# Side-chain recognition between a nanobody and a 2Fe-2S ferredoxin domain

The target is a 2Fe-2S ferredoxin-type domain-containing protein from Pseudomonadota.

Target sequence: MPEVRVKGRDGTEQVLDAAEGTQLMETLRDSGLGVDGTCGGACSCGTCHVYVSAEWSARLPAKSEDEAMMLEALAEYVPLREGSRLSCQIRLEREVSGIVVEVAPAVE

Starting nanobody, numbered sequentially along the chain: EVQLVESGGGLVQAGGSLRLFCAASGFTVSDYLMAWLRQAPGKRREWVALIYSRGKPLYADSVKDRFTISRDNAKNTVSLQMNSLKPEDTAIYFCARFDDARRDLWGQGTQVTVSS

Here is the predicted structure of the unmutated complex.
């Protein structure tokens, strides 16, 4: 089972176990970390933004043009960092077990 | 059959206004993130405005305070009110549906031309 090392918005650190092939967003949402996937279409509420650690960010597939565009929209409302990703775009395969992320501030 | 059809484009003088419409069929617009994008000749496609499924709108800095995205759930449409238009707003405007932060449906676009 892929593991996720996450720091929540309140600074709480957890290690979560996820089913292989699922979205990171689903794991975060189900763990009560303020990621809300109930709005139709993943990331549709603006709450699934995460900061991936630099080490892990380099291992992920490149952002699609659409993901990058969505992050540009968020930049005008919340801070972006080099590791900014939308958690619905990160599939939890064995290759990313141990991924380190921080839940970013939500768009109000 | 799932589709989006844009309308409302045209030629307008600088300072004028236009309202674009996006009619959706085969799905409910309020279940998705809906967006307006635009592409000017020789330039990259850029985002203009989006509306989250729960209704929160976001705008690109270049159009903030001039453009308003809205939707009419009863008519299953998304619209873009464009005020104080500038020649720089000249582009083909596309309505798009996003799922999992990926654009998975878009229309053919409607031309907006702003003369100086």
């Amino acid at each position: 089972m892929p593991e996720v090392r996450v720091k929540g918005r309140d600074g709480t650190e957890q290690v979560l176990d996820a089913a292989e092939g699922t979205q990171l967003m689903e794991t975060l949402r189900d763990s009560g970390l303020g990621v809300d996937g109930t709005c139709g279409g993943a990331c549709s509420c603006g709450t699934c933004h995460v900061y991936v650690s630099a080490e892990w960010s380099a291992r992920l597939p490149a952002k699609s043009e659409d993901e990058a565009m969505m992050l540009e929209a968020l930049a005008e409302y919340v801070p972006l960092r080099e590791g900014s990703r939308l958690s619905c775009q990160i599939r939890l395969e064995r290759e990313v077990s141990g991924i380190v992320v921080e839940v970013a501030p939500a768009v109000e | 059959e799932v589709q989006l059809v844009e309308s409302g484009g045209g030629l307008v003088q600088a300072g004028g206004s236009l309202r674009l419409f996006c009619a959706a069929s085969g799905f409910t617009v309020s279940d998705y993130l809906m967006a307006w994008l635009r592409q000017a000749p020789g330039k990259r496609r850029e985002w203009v405005a989006l509306i989250y499924s729960r209704g929160k709108p976001l705008y690109a800095d270049s159009v903030k305070d001039r453009f308003t995205i809205s939707r009419d759930n009863a008519k299953n449409t998304v619209s873009l009110q464009m005020n104080s238009l500038k020649p720089e707003d000249t582009a083909i405007y596309f309505c798009a549906r996003f799922d999992d932060a990926r654009r998975d449906l878009w229309g053919q676009g409607t031309q907006v031309t702003v003369s100086s």

All structures and binding changes here are computed predictions, not measurements.

## 1. Tyr52Trp/Phe98Asn/Asp100Met

In the starting binder, Tyr52 lies against target Ser44, Cys45 and Gly46, and Phe98 against Asp66 and Met70. Binder Asp100 hydrogen-bonds to target Gln23, Ala42 and Gln89.

The predicted verdict is greatly reduced binding. The candidate has no reliable docking position, so any explanation is tentative: it gives up an aromatic contact and a polar side chain while adding bulk at position 52.

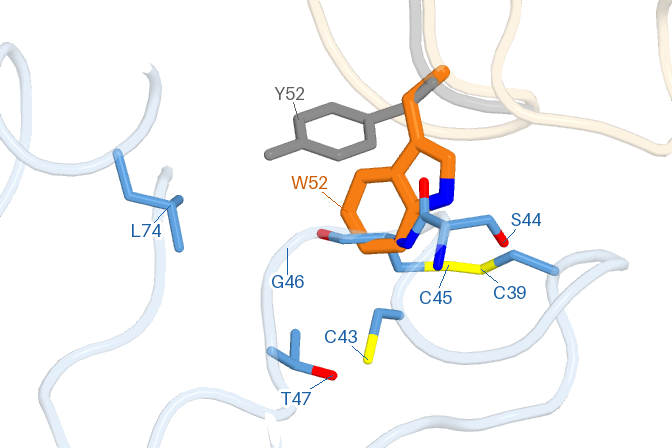
Tyr52Trp, overlaid on the parent pose near target Ser44, Cys45 and Gly46, with the old side chain gray, the new one orange and target residues blue. Dashes in these pictures mark polar contacts in a single prediction; the discussion ignores those that don't recur across predictions.

## 2. Asp31Tyr/Ala101Leu/Arg103Lys

Binder Asp31 grazes target residues Cys39 to Gly41, Ala101 rests on target Gln89, and Arg103 forms a salt bridge and a backbone hydrogen bond with target Asp66.

Introduce these replacements and what you get is a steep decline in predicted binding. Again no dependable pose emerges. Lysine preserves the charge, but the larger residues at 31 and 101 may crowd the interface.

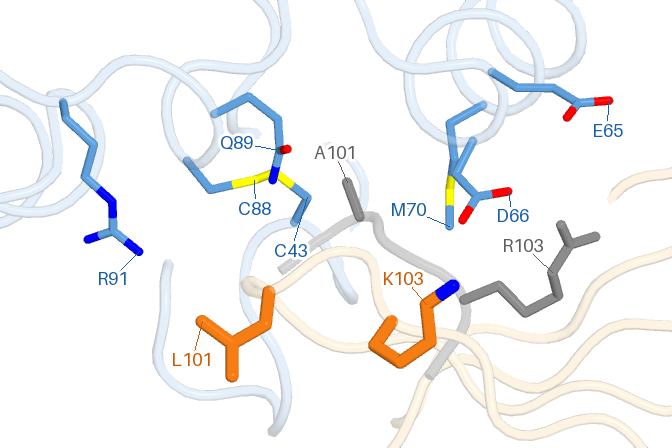
Ala101Leu and Arg103Lys, overlaid on the parent pose near target Asp66 and Gln89.

## 3. Tyr59Leu/Asp100Tyr/Ala101Asn

Binder Tyr59 hydrogen-bonds through its backbone to target Tyr77. In CDR3, the third binding loop, Asp100 and Ala101 meet target Gln89, and Asp100 also reaches Gln23 and Ala42.

With these replacements in place, the binder underperforms the parent sequence in the prediction. Its placement is uncertain, although a tyrosine ring seems unlikely to reproduce the short polar contacts of aspartate.

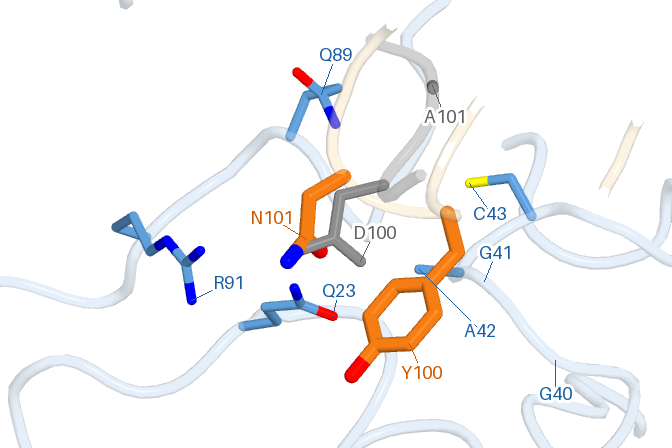
Asp100Tyr and Ala101Asn, overlaid on the parent pose near target Gln23, Ala42 and Gln89.

## 4. Ser53Ile/Tyr59Asn/Phe98Ser

Binder Ser53, in CDR2, hydrogen-bonds to target Cys39 and Ser44. Tyr59 bonds to target Tyr77, and Phe98 covers target Asp66 and Met70.

The binder appears to fall short of the parent sequence in modelled binding, and it settles into no clear pose. Losing the hydroxyl at 53 or the ring at 98 could each contribute.

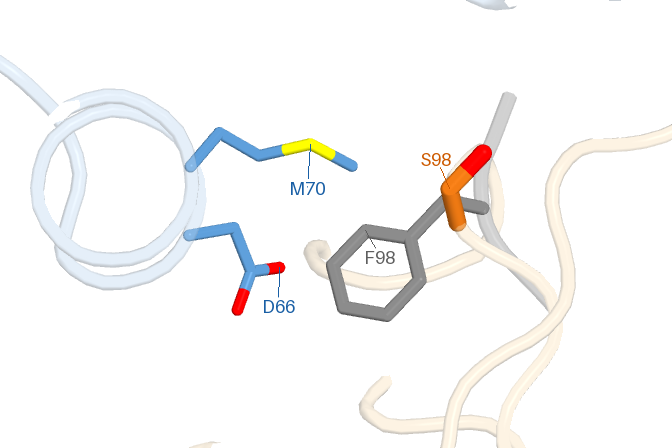
Phe98Ser, overlaid on the parent pose near target Asp66 and Met70.

## 5. Ser53Asp/Leu58Ala/Phe98Tyr

Binder Ser53 bonds to the target's Cys39–Ser44 loop, Leu58 leans on the helix bearing target Ala73 and Tyr77, and Phe98 contacts target Asp66 and Met70.

The computed verdict is improved binding, and this candidate becomes the parent sequence. Tyr98 retains the ring contacts and adds a hydrogen bond to target Asp66. Asp53 sits against target Ser44 and Cys45 without the former hydrogen bonds, and Ala58 keeps only target Ala73. Binder Trp47 gains a hydrogen bond to target Glu72, so the benefit may come from a broader resettling along the helix.

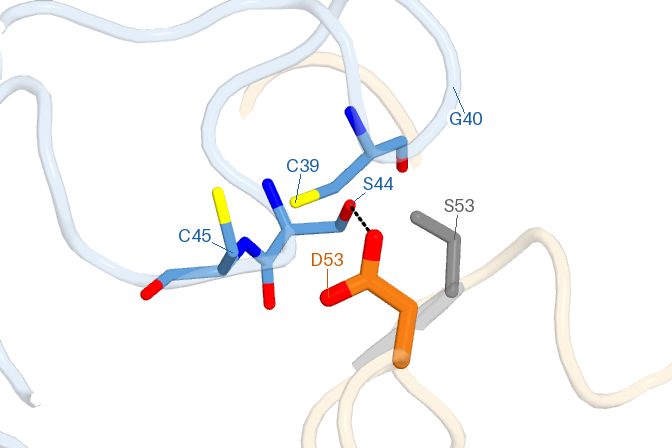
Ser53Asp beside target Cys39, Ser44 and Cys45.

## 6. Leu50Phe/Tyr52Leu/Arg103Ile

Binder Leu50 touches target Ala73, Tyr52 touches target Cys45 and Tyr77, and Arg103 pairs with target Asp66.

Make these replacements and predicted binding improves, so all three are carried forward. Phe50 spreads over target Met69, Met70 and Ala73, while Leu52 meets Ala73, Leu74 and Tyr77. Ile103 keeps the backbone hydrogen bond to target Asp66. Better nonpolar packing plausibly outweighs two lost salt bridges, one at position 103 and one between binder Arg54 and target Asp36.

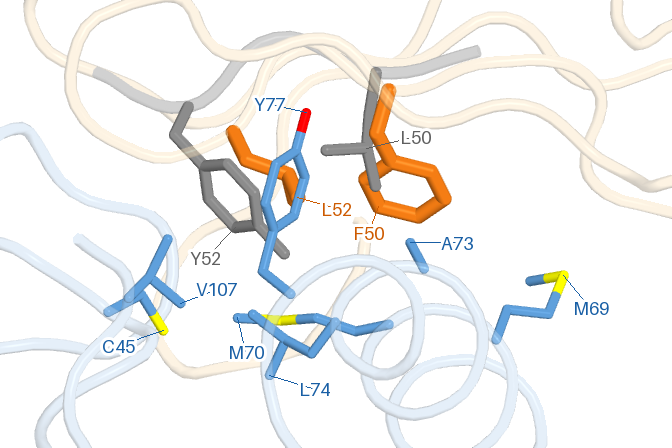
Leu50Phe and Tyr52Leu beside target Met69, Met70, Ala73, Leu74 and Tyr77.

## 7. Asp53Ser/Ala58Leu/Tyr98Phe

These replacements restore three starting residues. In the parent sequence, Asp53 contacts target Ser44, Ala58 contacts target Ala73, and Tyr98 hydrogen-bonds to the backbone of target Asp66.

The candidate is predicted to underperform the parent sequence. Ser53 regains hydrogen bonds to target Ser44, and Leu58 reaches target Leu74 and Tyr77. However, Phe98 lacks the bonding hydroxyl, and the binder's first loop, CDR1, loses backbone bonds to target Gly40 and Ala42. The local gains evidently do not compensate.

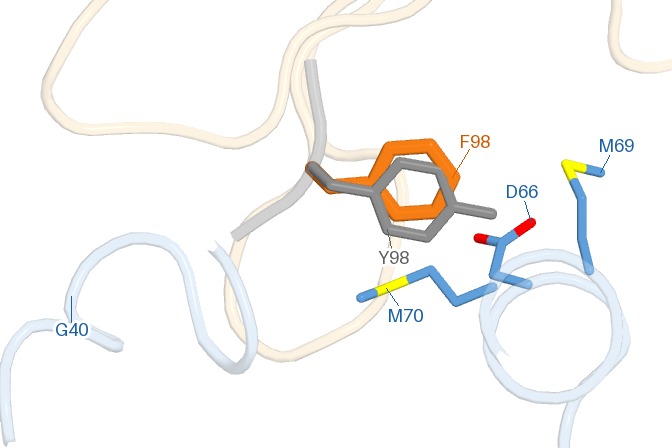
Tyr98Phe beside target Asp66 and Met70.

## 8. Asp53Ser/Tyr98Phe/Ala101Met

Binder Asp53 rests on target Ser44, and Tyr98 on Asp66 and Met70. Ala101 fits against target Leu86 and Gln89 and bonds backbone to backbone with target Cys39.

In the model, the binder appears to fall far behind the parent sequence. Met101 extends to target Cys43, Ser44 and Met70 but loses the backbone bond. Ser53 hardly reaches the target, and Phe98 loses both the hydrogen bond and target Met70. The long methionine may displace its neighbors.

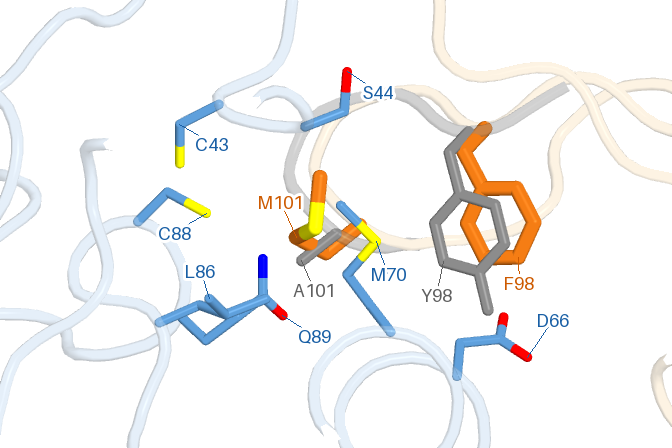
Ala101Met and Tyr98Phe beside target Cys43, Asp66, Met70, Leu86 and Gln89.

## 9. Leu33Ile/Phe50Ile/Tyr59His

Binder Leu33 contacts target Gly40 and Met70, Phe50 covers target Met69, Met70 and Ala73, and the Tyr59 backbone bonds to target Glu76.

The predicted verdict is stronger binding, making this the parent sequence. Ile33 contacts target Cys45 and Met70, Ile50 keeps only Ala73, and His59 preserves the backbone bond. Binder Arg54 recovers its salt bridge to target Asp36, Leu52 reaches target Val107, and Asp53 reaches target Thr38. Compact branched residues may let CDR2 seat better, although other contacts are lost and no replacement is isolated.

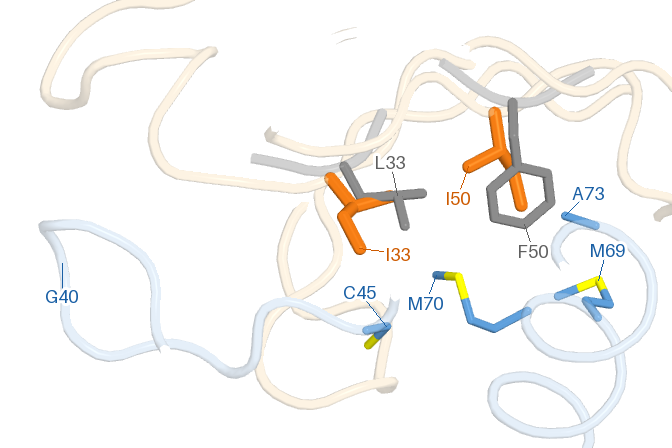
Leu33Ile and Phe50Ile beside target Cys45, Met70 and Ala73.

## 10. Arg54Tyr/Tyr98Gln/Arg102Ser

Binder Arg54 pairs with target Asp36, Tyr98 engages target Asp66 and Met70, and Arg102 only brushes the target.

Introduce this set and what you get is a large drop in computed binding. Tyr54 cannot form the salt bridge, Gln98 retains only target Met70, and Ser102 remains peripheral. The losses at 54 and 98 are the likeliest causes.

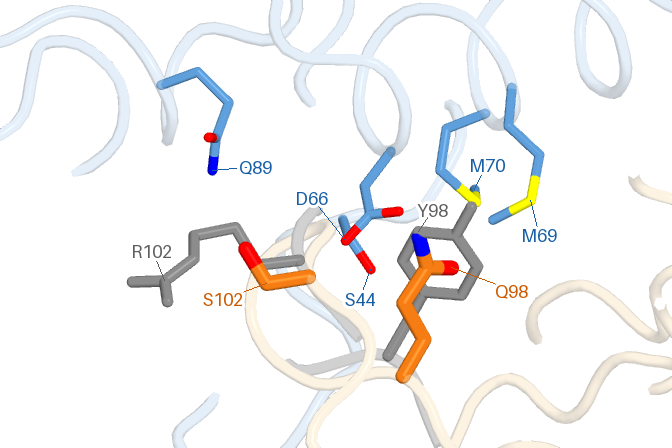
Tyr98Gln and Arg102Ser beside target Asp66, Met70 and Gln89.

## 11. Ile50Leu/Asp53Ala/Ala58Ser

Binder Ile50 and Ala58 both touch target Ala73, with Ala58 also meeting Glu76. Asp53 contacts target Thr38 and hydrogen-bonds to Ser44.

With these in place, the binder trails the parent sequence in predicted binding. Leu50 keeps its contact, and Ser58 adds hydrogen bonds to target Ala73 and Glu76. Ala53 bonds to target Ser44 through its backbone but loses Thr38, while binder His59 and Asp100 each lose a hydrogen bond. The new bonds may merely replace existing ones, at the cost of burying a hydroxyl.

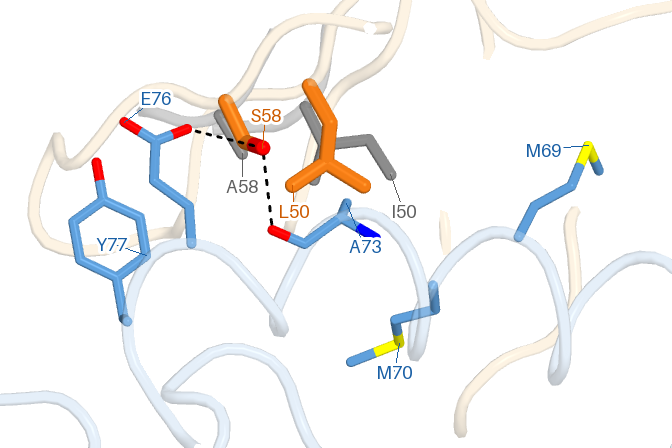
Ile50Leu and Ala58Ser beside target Ala73 and Glu76.

## 12. Asp53Asn/Arg54Tyr/Ile103Ser

Binder Asp53 and Arg54 engage target Thr38, Ser44 and Asp36, while Ile103 lies on target Asp66.

This candidate appears to bind far less well than the parent sequence in the model. Asn53 touches target Ser44 without a hydrogen bond, and Tyr54 finds no lasting partner. Ser103 exchanges packing for another hydrogen bond to target Asp66, which probably cannot offset the weakened CDR2 contacts.

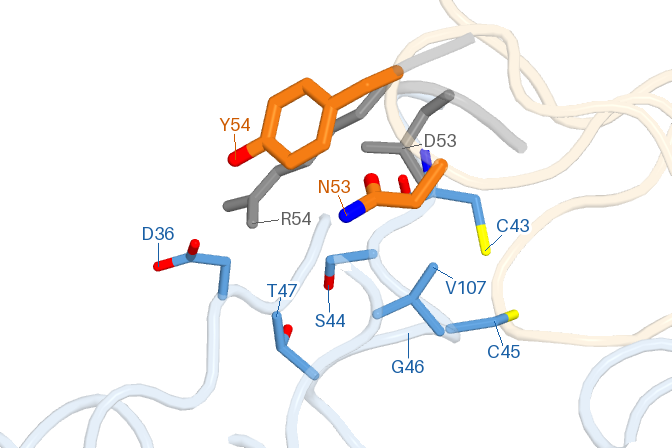
Asp53Asn and Arg54Tyr beside target Asp36 and Ser44.

## 13. Arg54Asn/Asp100Met/Ile103Lys

Binder Arg54 pairs with target Asp36, and Asp100 hydrogen-bonds to target Gln23, Cys43 and Gln89. Ile103 holds target Asp66 through packing and a backbone bond.

The modelled verdict is sharply reduced binding. Asn54 trades the salt bridge for a bond to the backbone of target Val107. Met100 gains packing but loses the bonds to target Gln23 and Cys43. Lys103 makes no stable contact, suggesting that a positive charge near target Asp66 is not sufficient by itself.

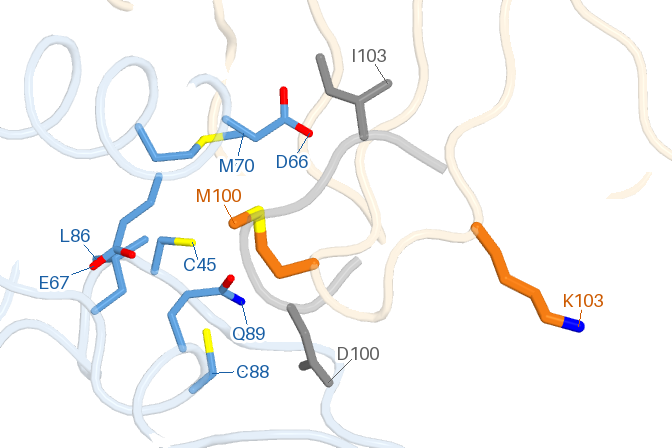
Asp100Met and Ile103Lys beside target Asp66, Glu67, Cys88 and Gln89.

## 14. Asp31Asn/Ile50Val/Leu52Trp

The backbone of binder Asp31 bonds to target Thr38, Ile50 touches target Ala73, and Leu52 lies against target Leu74 and Val107.

Make these replacements and predicted binding declines. Asn31 and Val50 preserve the old contacts, and Asn31 adds target Cys39. Trp52 keeps target Leu74 but exchanges Val107 for Met70 and Ala73, and binder Lys56 loses its hydrogen bond to target Glu108. The large ring may loosen the hold on the target's C-terminal tail.

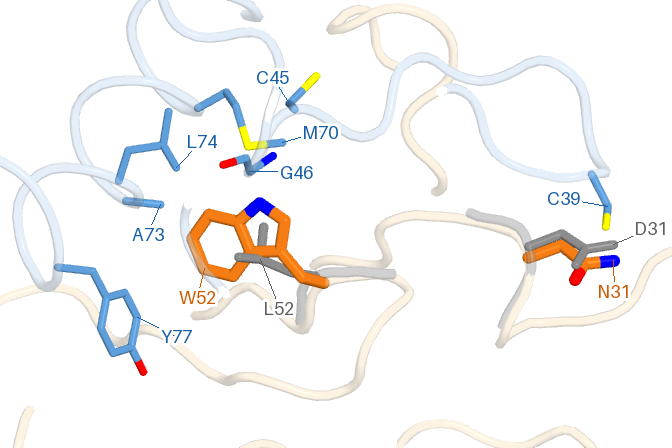
Asp31Asn and Leu52Trp beside target Cys39, Met70, Ala73 and Leu74.

## 15. Tyr32Thr/His59Tyr/Asp100Tyr

Binder Tyr32 rests on target Ala42, His59 bonds to target Glu76, and Asp100 bonds to target Gln23, Cys43 and Gln89.

The resulting binder is predicted to underperform the parent sequence. Thr32 and Tyr59 make only glancing contact. Tyr100 lies against target Met25 and Cys88 but, of its hydrogen bonds, keeps only the backbone one to Gln89. The salt bridge from binder Arg54 also disappears, so the cost is probably distributed.

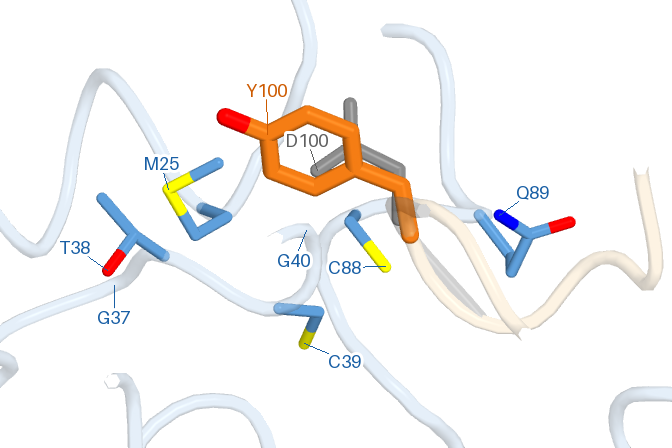
Asp100Tyr beside target Met25, Cys88 and Gln89.

## 16. Leu52Phe/Asp53Ser/Tyr98Arg

Binder Leu52 contacts target Leu74 and Val107, Asp53 contacts target Thr38 and Ser44, and Tyr98 engages target Asp66 and Met70.

In the prediction, the binder appears to fall well below the parent sequence. Phe52 shifts from target Val107 toward Met70 and Tyr77, Ser53 loses target Thr38, and the salt bridge to target Asp36 breaks. Arg98 keeps the hydrogen bond to the backbone of target Asp66 but loses the packing, suggesting that the ring matters as well as the bond.

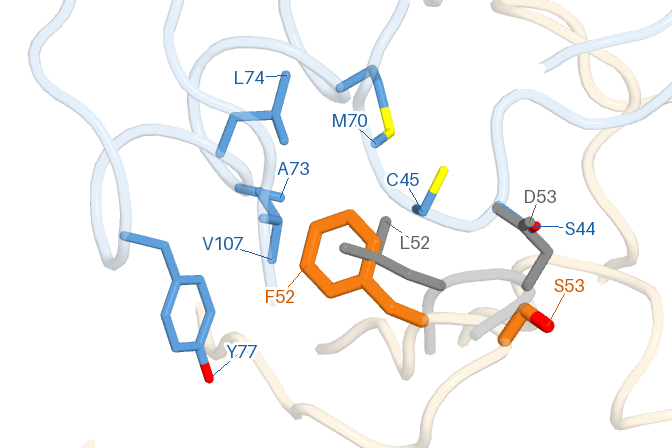
Leu52Phe and Asp53Ser beside target Ser44, Met70, Leu74, Tyr77 and Val107.

## The best design and what the target favors

Candidate 9 is the best overall, with a confidently modelled interface and far stronger predicted binding than the start. It carries Leu33Ile/Leu50Ile/Tyr52Leu/Ser53Asp/Leu58Ala/Tyr59His/Phe98Tyr/Arg103Ile.

Final sequence: EVQLVESGGGLVQAGGSLRLFCAASGFTVSDYIMAWLRQAPGKRREWVAIILDRGKPAHADSVKDRFTISRDNAKNTVSLQMNSLKPEDTAIYFCARYDDARIDLWGQGTQVTVSS

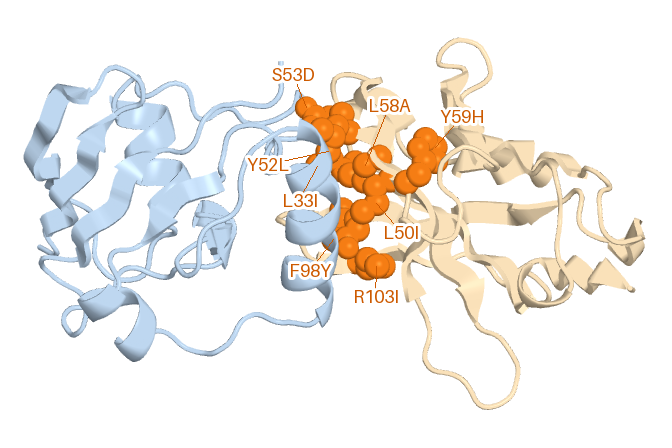
The whole final complex, with the target pale blue, the binder pale orange and side chains that differ from the start shown as orange spheres.

Because replacements always come in groups, preferences at single positions are inferences. Along the target helix from Met69 to Tyr77, the predictions favor compact nonpolar binder residues: Ile33, Ile50, Leu52 and Ala58. Binder Leu37 and Trp47, in the framework and never varied, extend this contact, and the His59 backbone bonds to target Glu76.

Around that patch, the predictions favor well-placed polar groups. Binder Tyr98 supplies a ring for target Met70 and a hydroxyl for the Asp66 backbone. Binder Asp53 meets target Ser44, Arg54 pairs with target Asp36, and Asp100 bonds to target Gln23 and Cys43. A small alanine suits binder position 101, and isoleucine serves at 103 without a salt bridge.

The predictions disfavor aromatic bulk at binder position 52, larger residues at 101, and giving up Asp53, Arg54, Tyr98 or Asp100. Extra contacts at one position seem to offer little when they cost established ones elsewhere.